The target was a DUF5615 domain-containing protein from Betaproteobacteria.

Target sequence: MKILLDQGLPRTLATLLREIGWDVQHVSERGMSKAQDIAIIALAQKEQRMVVTLDADFHAHLAVSEAIGPSVLRIRMEGQKAEHLAPLIINVLSIAKDEINQGAMITLAKGKVHIKLLPISK

Starting antibody Fv (heavy chain H:, light chain L:, each numbered sequentially; target residues carry no prefix): VH: EVQLVESGGGLVKPGGSLKLSCTASGFTENVIQMSWVRQTPEKRLEWVAFINLFEDTIYYPDTVKGRFTISRDNAENTLYLQMSSLKSEDTAIYYCARKKLGGRDYWGLGTTLTVSS VL: DIQMTQSPSSLSASLGGRVTITCKASQDVKDLLAWYQHKPGKGPRLLIHYASTLEPGIPSRFSGSGSGRDYSFSISNLEPEDVATYYCLQSDGTYSFGAGTKLELK

The predicted pose of the binder on its target:
């Protein structure tokens, strides 16, 4: 699994997820702490990474471009520590493994996981 | 109570095969990695295999790659190490380990493998 | 493979004293560095993970520091129960232990 965490997520989340054996990077580790969403999407496409974000704007970017990747997980919860977020992400990936491999927009909100296969409509 | 119990160790001649088992009890959620680690007679520790929760990452060092196979049986809550083409250098105490997210880990007491003529 | 050079190989120190053990990795291991204690007849015990994070239930007299390729582990106020062999472990994609440091009390 290859994952890119955007700037809205704790840096320590990358450390926890790497314990699983995945290739996980935070945008701050790439010199992209101030990068726009479109630049993060471009890097994730180039490196075949899924994106994890708190930001709603990734949905709009994928819809406009009609992209088939990267897969994006949007977490709709505020103020969560890395220790809480990591188990939730692990659970989503176990549930949506096949969809993530095909290309999907996934939203996690209070115990509910919503999956839309890419490309998504405007 | 969390427990890990290894079994299957013994005396084997060079070139032989042996399968180790590790049964766990008392574990709940968040086990992200299961491993075999050995201590040689020289008191060196070596990580000889791991398998992650998703089975999409499996690790073997070059010293055992191609000879050892890690596997698991979730229904029996058991981890295995199939060893073949055993060498005298494989003589060690073999520990199983489970890692929970966030660095916490759990270890058995070990099972001894001796490879000798 | 990533090689871990652990120093010293053995230590002798007085009760109540302080010791420091070092590990140098052959490449940057991104703070994916743990310290283990091992006593005969028991499984290894994780003391510190991610270079400096103390495991729950481990006394604060144990500490770790460092980054990149260079890491240190210290025990202060040594107690008889600290007699053991100590190992560093890197876990950056592969797994490599240092050769170990045997600690004895004078």
């Amino acid at each position: 699994m290859k994952i890119l965490l955007d700037q809205g997520l704790p840096r320590t989340l990358a450390t926890l997820l790497r314990e699983i054996g995945w290739d996980v990077q935070h945008v701050s580790e790439r010199g992209m702490s101030k990068a726009q969403d479109i630049a993060i999407i471009a890097l994730a496409q180039k490196e075949q990474r899924m994106v994890v974000t708190l930001d709603a704007d990734f949905h709009a970017h994928l819809a406009v471009s009609e992209a088939i990747g990267p897969s994006v997980l949007r977490i709709r919860m505020e103020g969560q520590k890395a220790e809480h977020l990591a188990p939730l992400i692990i659970n989503v990936l176990s549930i949506a493994k096949d969809e993530i491999n095909q290309g999907a927009m996934i939203t996690l909100a209070k115990g509910k996981v919503h999956i839309k296969l890419l490309p998504i409509s405007k | 109570e969390v427990q890990l119990v290894e079994s299957g160790g013994g005396l084997v001649k060079p070139g032989g095969s042996l399968k180790l088992s590790c049964t766990a009890s008392g574990f709940t959620e968040n086990v992200i990695q299961m491993s075999w680690v050995r201590q040689t007679p020289e008191k060196r520790l070596e990580w000889v295999a791991f398998i992650n929760l998703f089975e999409d990452t499996i690790y073997y060092p070059d010293t055992v790659k191609g000879r050892f196979t890690i596997s698991r049986d979730n229904a029996e809550n058991t981890l295995y190490l199939q060893m073949s083409s055993l060498k005298s250098e494989d003589t060690a105490i073999y520990y199983c380990a489970r890692k929970k997210l966030g660095g916490r880990d759990y270890w058995g007491l070990g099972t001894t493998l001796t490879v000798s003529s | 493979d990533i090689q871990m050079t652990q120093s010293p190989s053995s230590l002798s120190a007085s009760l109540g004293g302080r010791v420091t053990i070092t590990c140098k990795a052959s490449q940057d291991v991104k703070d994916l560095l743990a310290w283990y204690q091992h006593k005969p007849g028991k499984g290894p015990r994780l003391l510190i993970h991610y270079a400096s994070t103390l495991e729950p239930g481990i006394p604060s007299r144990f500490s770790g520091s460092g980054s990149g390729r260079d890491y240190s582990f210290s025990i202060s106020n040594l107690e008889p129960e600290d007699v053991a062999t100590y190992y560093c472990l890197q876990s950056d994609g592969t797994y490599s232990f240092g050769a170990g440091t045997k600690l004895e009390l004078k």

All structures and binding effects described here were predicted by computation and are not experimental findings.

The first candidate carried L:Y50->I: no predicted change in binding. The mutation replaced an aromatic side chain in CDR-L2 with a branched aliphatic one. Neither version of the antibody could be placed reliably on the target, so there were no contacts to interpret. The starting design remained the current lead.

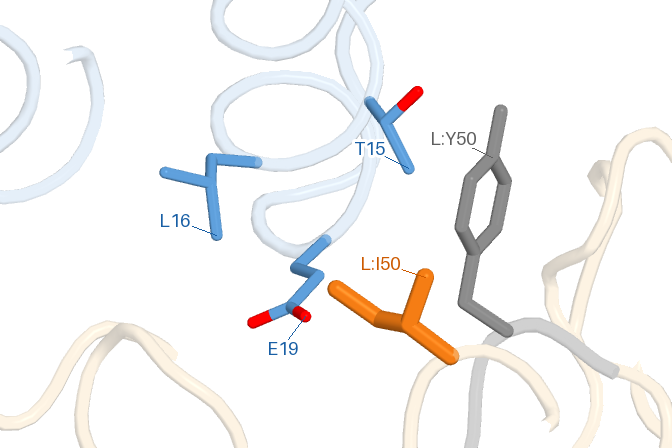
The site of L:Y50->I, with the old side chain in gray, the new one in orange, and target residues T15, L16 and E19 in blue. Throughout, dashed lines are the polar contacts of just the one model drawn; the description keeps to bonds found in a majority of the models.

H:T57->H was predicted to be binding-neutral. Exchanging a small hydroxyl-bearing side chain in CDR-H2 for an imidazole left the binding mode just as uncertain, and the mutation was not kept.

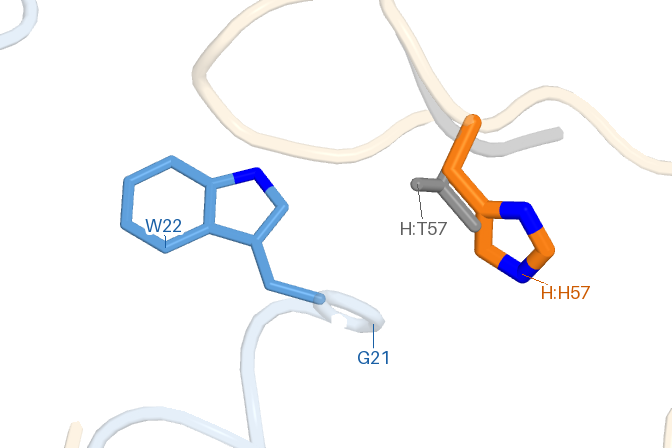
H:T57->H shown with target residues G21 and W22.

With H:M34->E, predicted binding came out stronger than for the current lead. The model now settled on a binding mode, although the new glutamate in CDR-H1 made no consistent contact with the target. This position usually faces into the antibody domain, so the effect may have been indirect, through the shape of the loop. The candidate became the current lead.

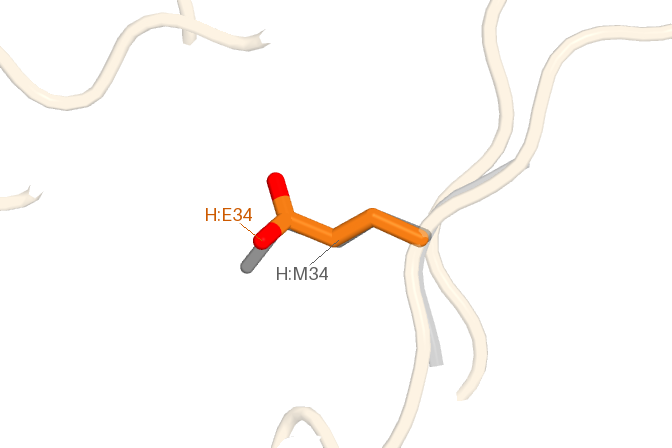
The site of H:M34->E, with no target residue near enough to be drawn.

L:D92->L yielded a binder expected to grip the target more firmly than the current lead. The aspartate in CDR-L3 had made no lasting contact, whereas the leucine grazed R18. Elsewhere, L:L32 came to pack against R18, and H:L101 lost its contact with A86. The benefit may have come from nonpolar packing along the arginine side chain, which has a hydrocarbon stretch below its charged tip. The mutation was carried forward.

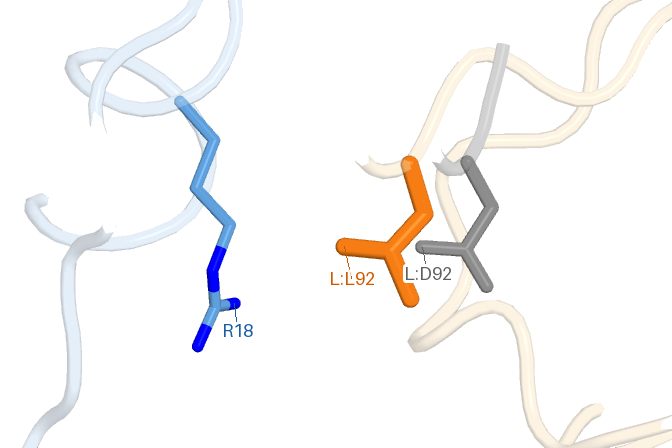
L:D92->L shown with target residue R18.

With L:Y50->L, the modelled association with the target seemed to hold. The tyrosine had lain against T15, L16 and E19 and formed a hydrogen bond to E19, while the leucine kept only the T15 contact. The ring and its hydroxyl therefore appeared dispensable. The current lead was unchanged.

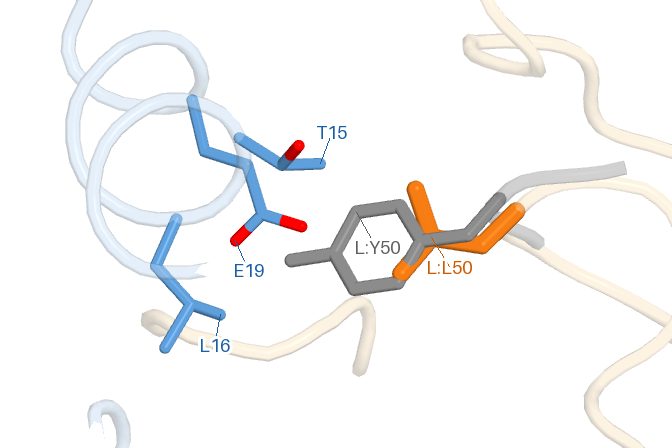
L:Y50->L shown with target residues T15, L16 and E19.

The next candidate carried H:L101->F: a worse binder by prediction. The leucine in CDR-H3 had packed against L16 and P87, and the phenylalanine retained both while also reaching A86 and I90. The wider contact did not explain the loss. A rigid, flat ring may have fitted this nonpolar surface between helices less comfortably than leucine, which was retained.

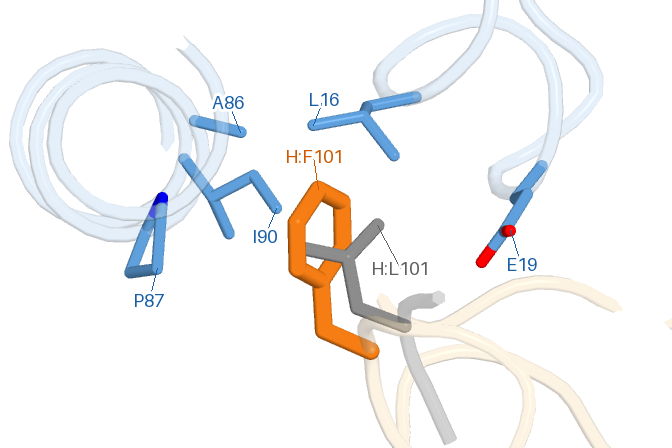
H:L101->F shown with target residues L16, E19, A86, P87 and I90.

H:G103->K was a large predicted loss for binding. The backbone of this CDR-H3 glycine had formed a hydrogen bond to E19, and with lysine the complex no longer had a dependable binding mode. A positive charge near a glutamate might look attractive, but the loop probably needed the small size or backbone freedom of glycine to approach E19. The mutation was discarded.

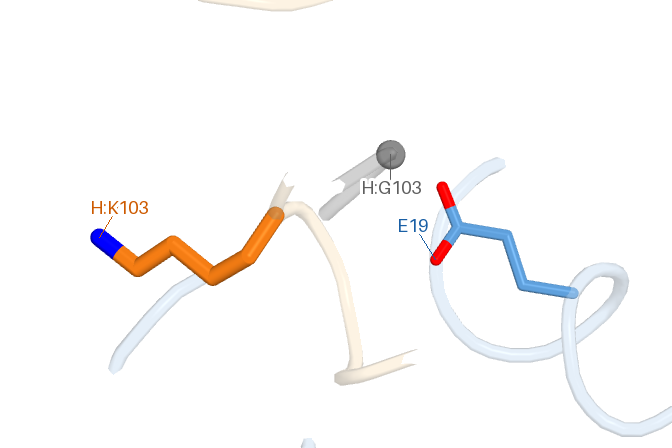
H:G103->K shown with target residue E19.

With H:T57->V + H:G102->N, computed binding came out stronger than for the current lead. The valine in CDR-H2 rested on G21, as the similarly shaped threonine had. The asparagine in CDR-H3 preserved the backbone hydrogen bond to E19 and added packing against L16. H:D56 also gained a hydrogen bond to the backbone of M1. Either loop could have contributed, and neither mutation was tested alone. Both entered the current lead.

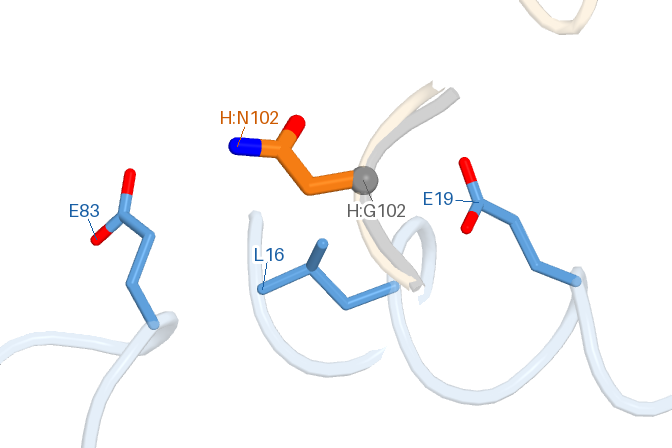
H:G102->N shown with target residues L16, E19 and E83.

H:Q33->G yielded a binder predicted to hold the target more firmly than the current lead. The glutamine in CDR-H1 had donated a hydrogen bond to the backbone of E19, and the glycine made no persistent contact, so the direct contacts did not account for the gain. Removing the side chain may have relieved crowding or let the loop adjust. The mutation was kept.

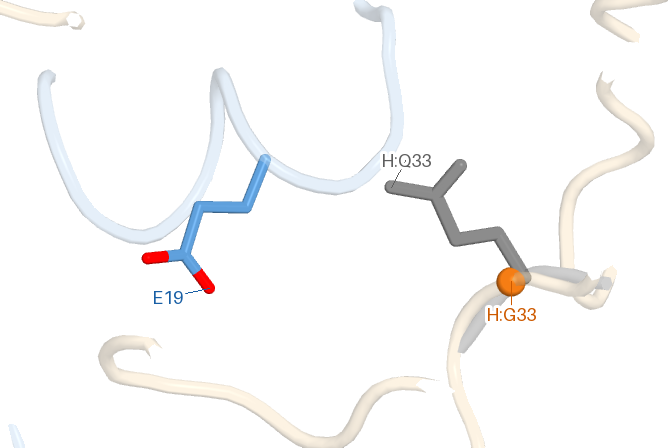
H:Q33->G shown with target residue E19.

With H:L101->Y, the predicted association deteriorated sharply. In the current lead, the leucine packed against L16, A86, P87 and I90, whereas the tyrosine touched only P87. Together with the phenylalanine result, this suggested that the site suited an aliphatic side chain better than an aromatic one, with the hydroxyl perhaps adding a penalty on a nonpolar surface. Leucine again stayed.

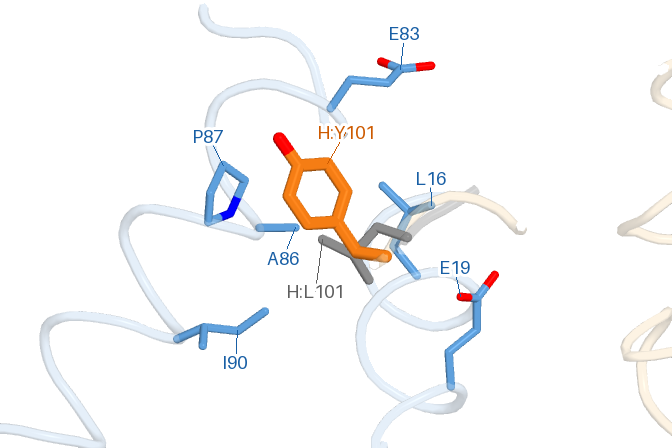
H:L101->Y shown with target residues L16, E19, E83, A86, P87 and I90.

Another candidate carried L:Y50->Q: essentially no change in modelled binding. The glutamine kept the packing on T15 and a hydrogen bond to E19, but gave up the packing on L16 and E19. Since leucine had done equally well without that hydrogen bond, the position appeared tolerant of both polar and nonpolar side chains. The mutation was not adopted.

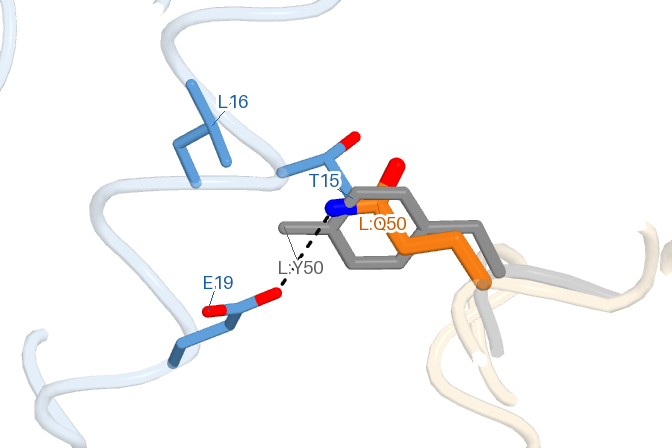
L:Y50->Q shown with target residues T15, L16 and E19.

H:F54->E was a major loss for predicted binding. The phenylalanine in CDR-H2 had sat against W22, I90, L93 and S94, a largely hydrophobic patch. The glutamate touched only S94, to which it formed a hydrogen bond. That bond evidently could not replace the burial of an aromatic ring, and a carboxylate is costly to remove from water. The current lead stood.

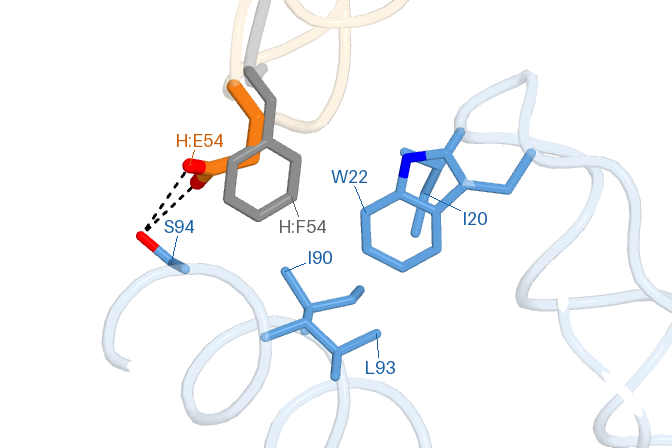
H:F54->E shown with target residues I20, W22, I90, L93 and S94.

With H:I32->E, computed binding came out far weaker than for the current lead. The isoleucine in CDR-H1 had packed against E19 and I20, and the glutamate kept only I20. The likely causes were the loss of nonpolar packing and the placement of a negative charge near E19. The candidate was set aside.

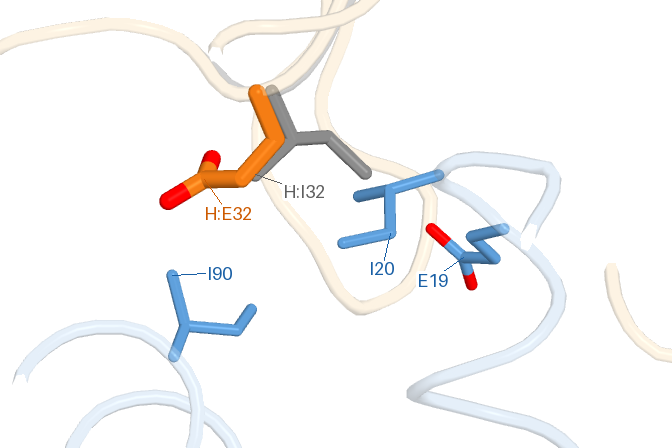
H:I32->E shown with target residues E19, I20 and I90.

H:L53->W + H:N102->F yielded a binder expected to grip the target less firmly than the current lead. The leucine in CDR-H2 had brushed I90, while the tryptophan found no stable contact. The phenylalanine at H:102 kept L16 and reached E83 and P87, but the backbone hydrogen bond to E19 disappeared. H:F54 additionally packed against I20. Losing the bond to E19 may have outweighed the new packing, although the effects of the two mutations could not be separated. Neither was kept.

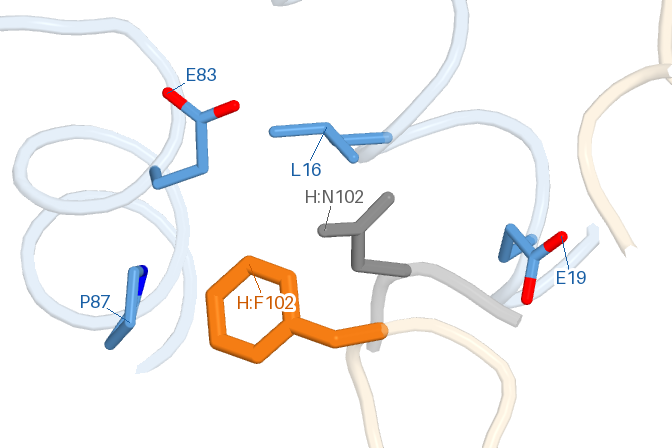
H:N102->F shown with target residues L16, E19, E83 and P87.

With L:Y50->L + L:Y95->H, the modelled association seemed to improve. The leucine packed against T15 and E19, without the tyrosine's L16 contact or hydrogen bond to E19, and L:L32 gained packing on E19. Neither tyrosine nor histidine at L:95, in CDR-L3, made steady contact with the target. L:Y50->L alone had been neutral in an earlier lead, so the gain could have reflected an indirect effect of the histidine, the pairing, or the changed background. Both mutations were carried forward.

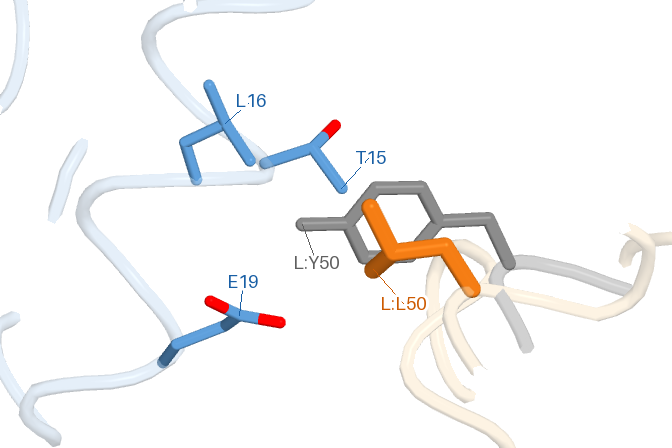
L:Y50->L shown with target residues T15, L16 and E19.

This candidate was the best overall, with a confidently modelled interface and far better predicted binding than the starting design. It carried H:Q33->G + H:M34->E + H:T57->V + H:G102->N + L:Y50->L + L:D92->L + L:Y95->H.

Final sequence: VH: EVQLVESGGGLVKPGGSLKLSCTASGFTENVIGESWVRQTPEKRLEWVAFINLFEDVIYYPDTVKGRFTISRDNAENTLYLQMSSLKSEDTAIYYCARKKLNGRDYWGLGTTLTVSS VL: DIQMTQSPSSLSASLGGRVTITCKASQDVKDLLAWYQHKPGKGPRLLIHLASTLEPGIPSRFSGSGSGRDYSFSISNLEPEDVATYYCLQSLGTHSFGAGTKLELK

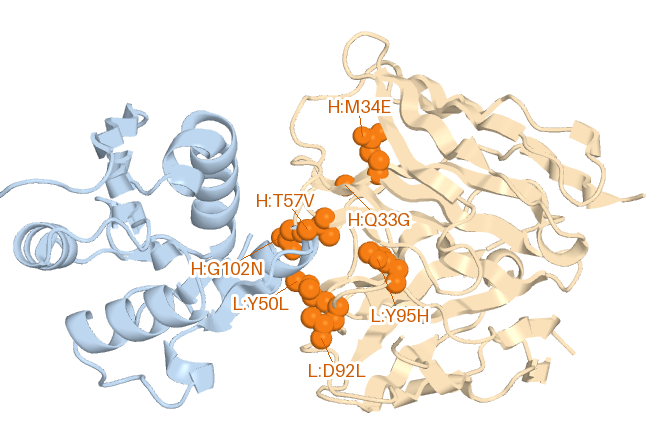
The final complex, with the target in pale blue, the binder in pale orange, and side chains that differ from the start as orange spheres.

Overall, the predictions favored a binder that surrounded the helical residue E19 and covered the adjoining hydrophobic surface. In the final model, E19 formed a salt bridge with H:K99, accepted a backbone hydrogen bond from H:N102, and was flanked by H:I32, L:L32 and L:L50. The preferred side chains were an aromatic ring at H:54 for W22, I90, L93 and S94, leucine at H:101 for A86, P87 and I90, and a nonpolar residue at H:32 for E19 and I20. Glycine was favored at H:33 and H:103, and leucine over aspartate at L:92, while L:50 was permissive. Further hydrogen bonds, from H:N52 to the I20 backbone, H:D56 to W22 and the M1 backbone, and the H:F54 backbone to K97, completed the interface but were not tested individually.

The predictions disfavored acidic side chains at H:32 and H:54, aromatic rings at H:101, lysine at H:103, and the joint enlargement of H:53 and H:102. Touching more of the target did not by itself improve predicted binding.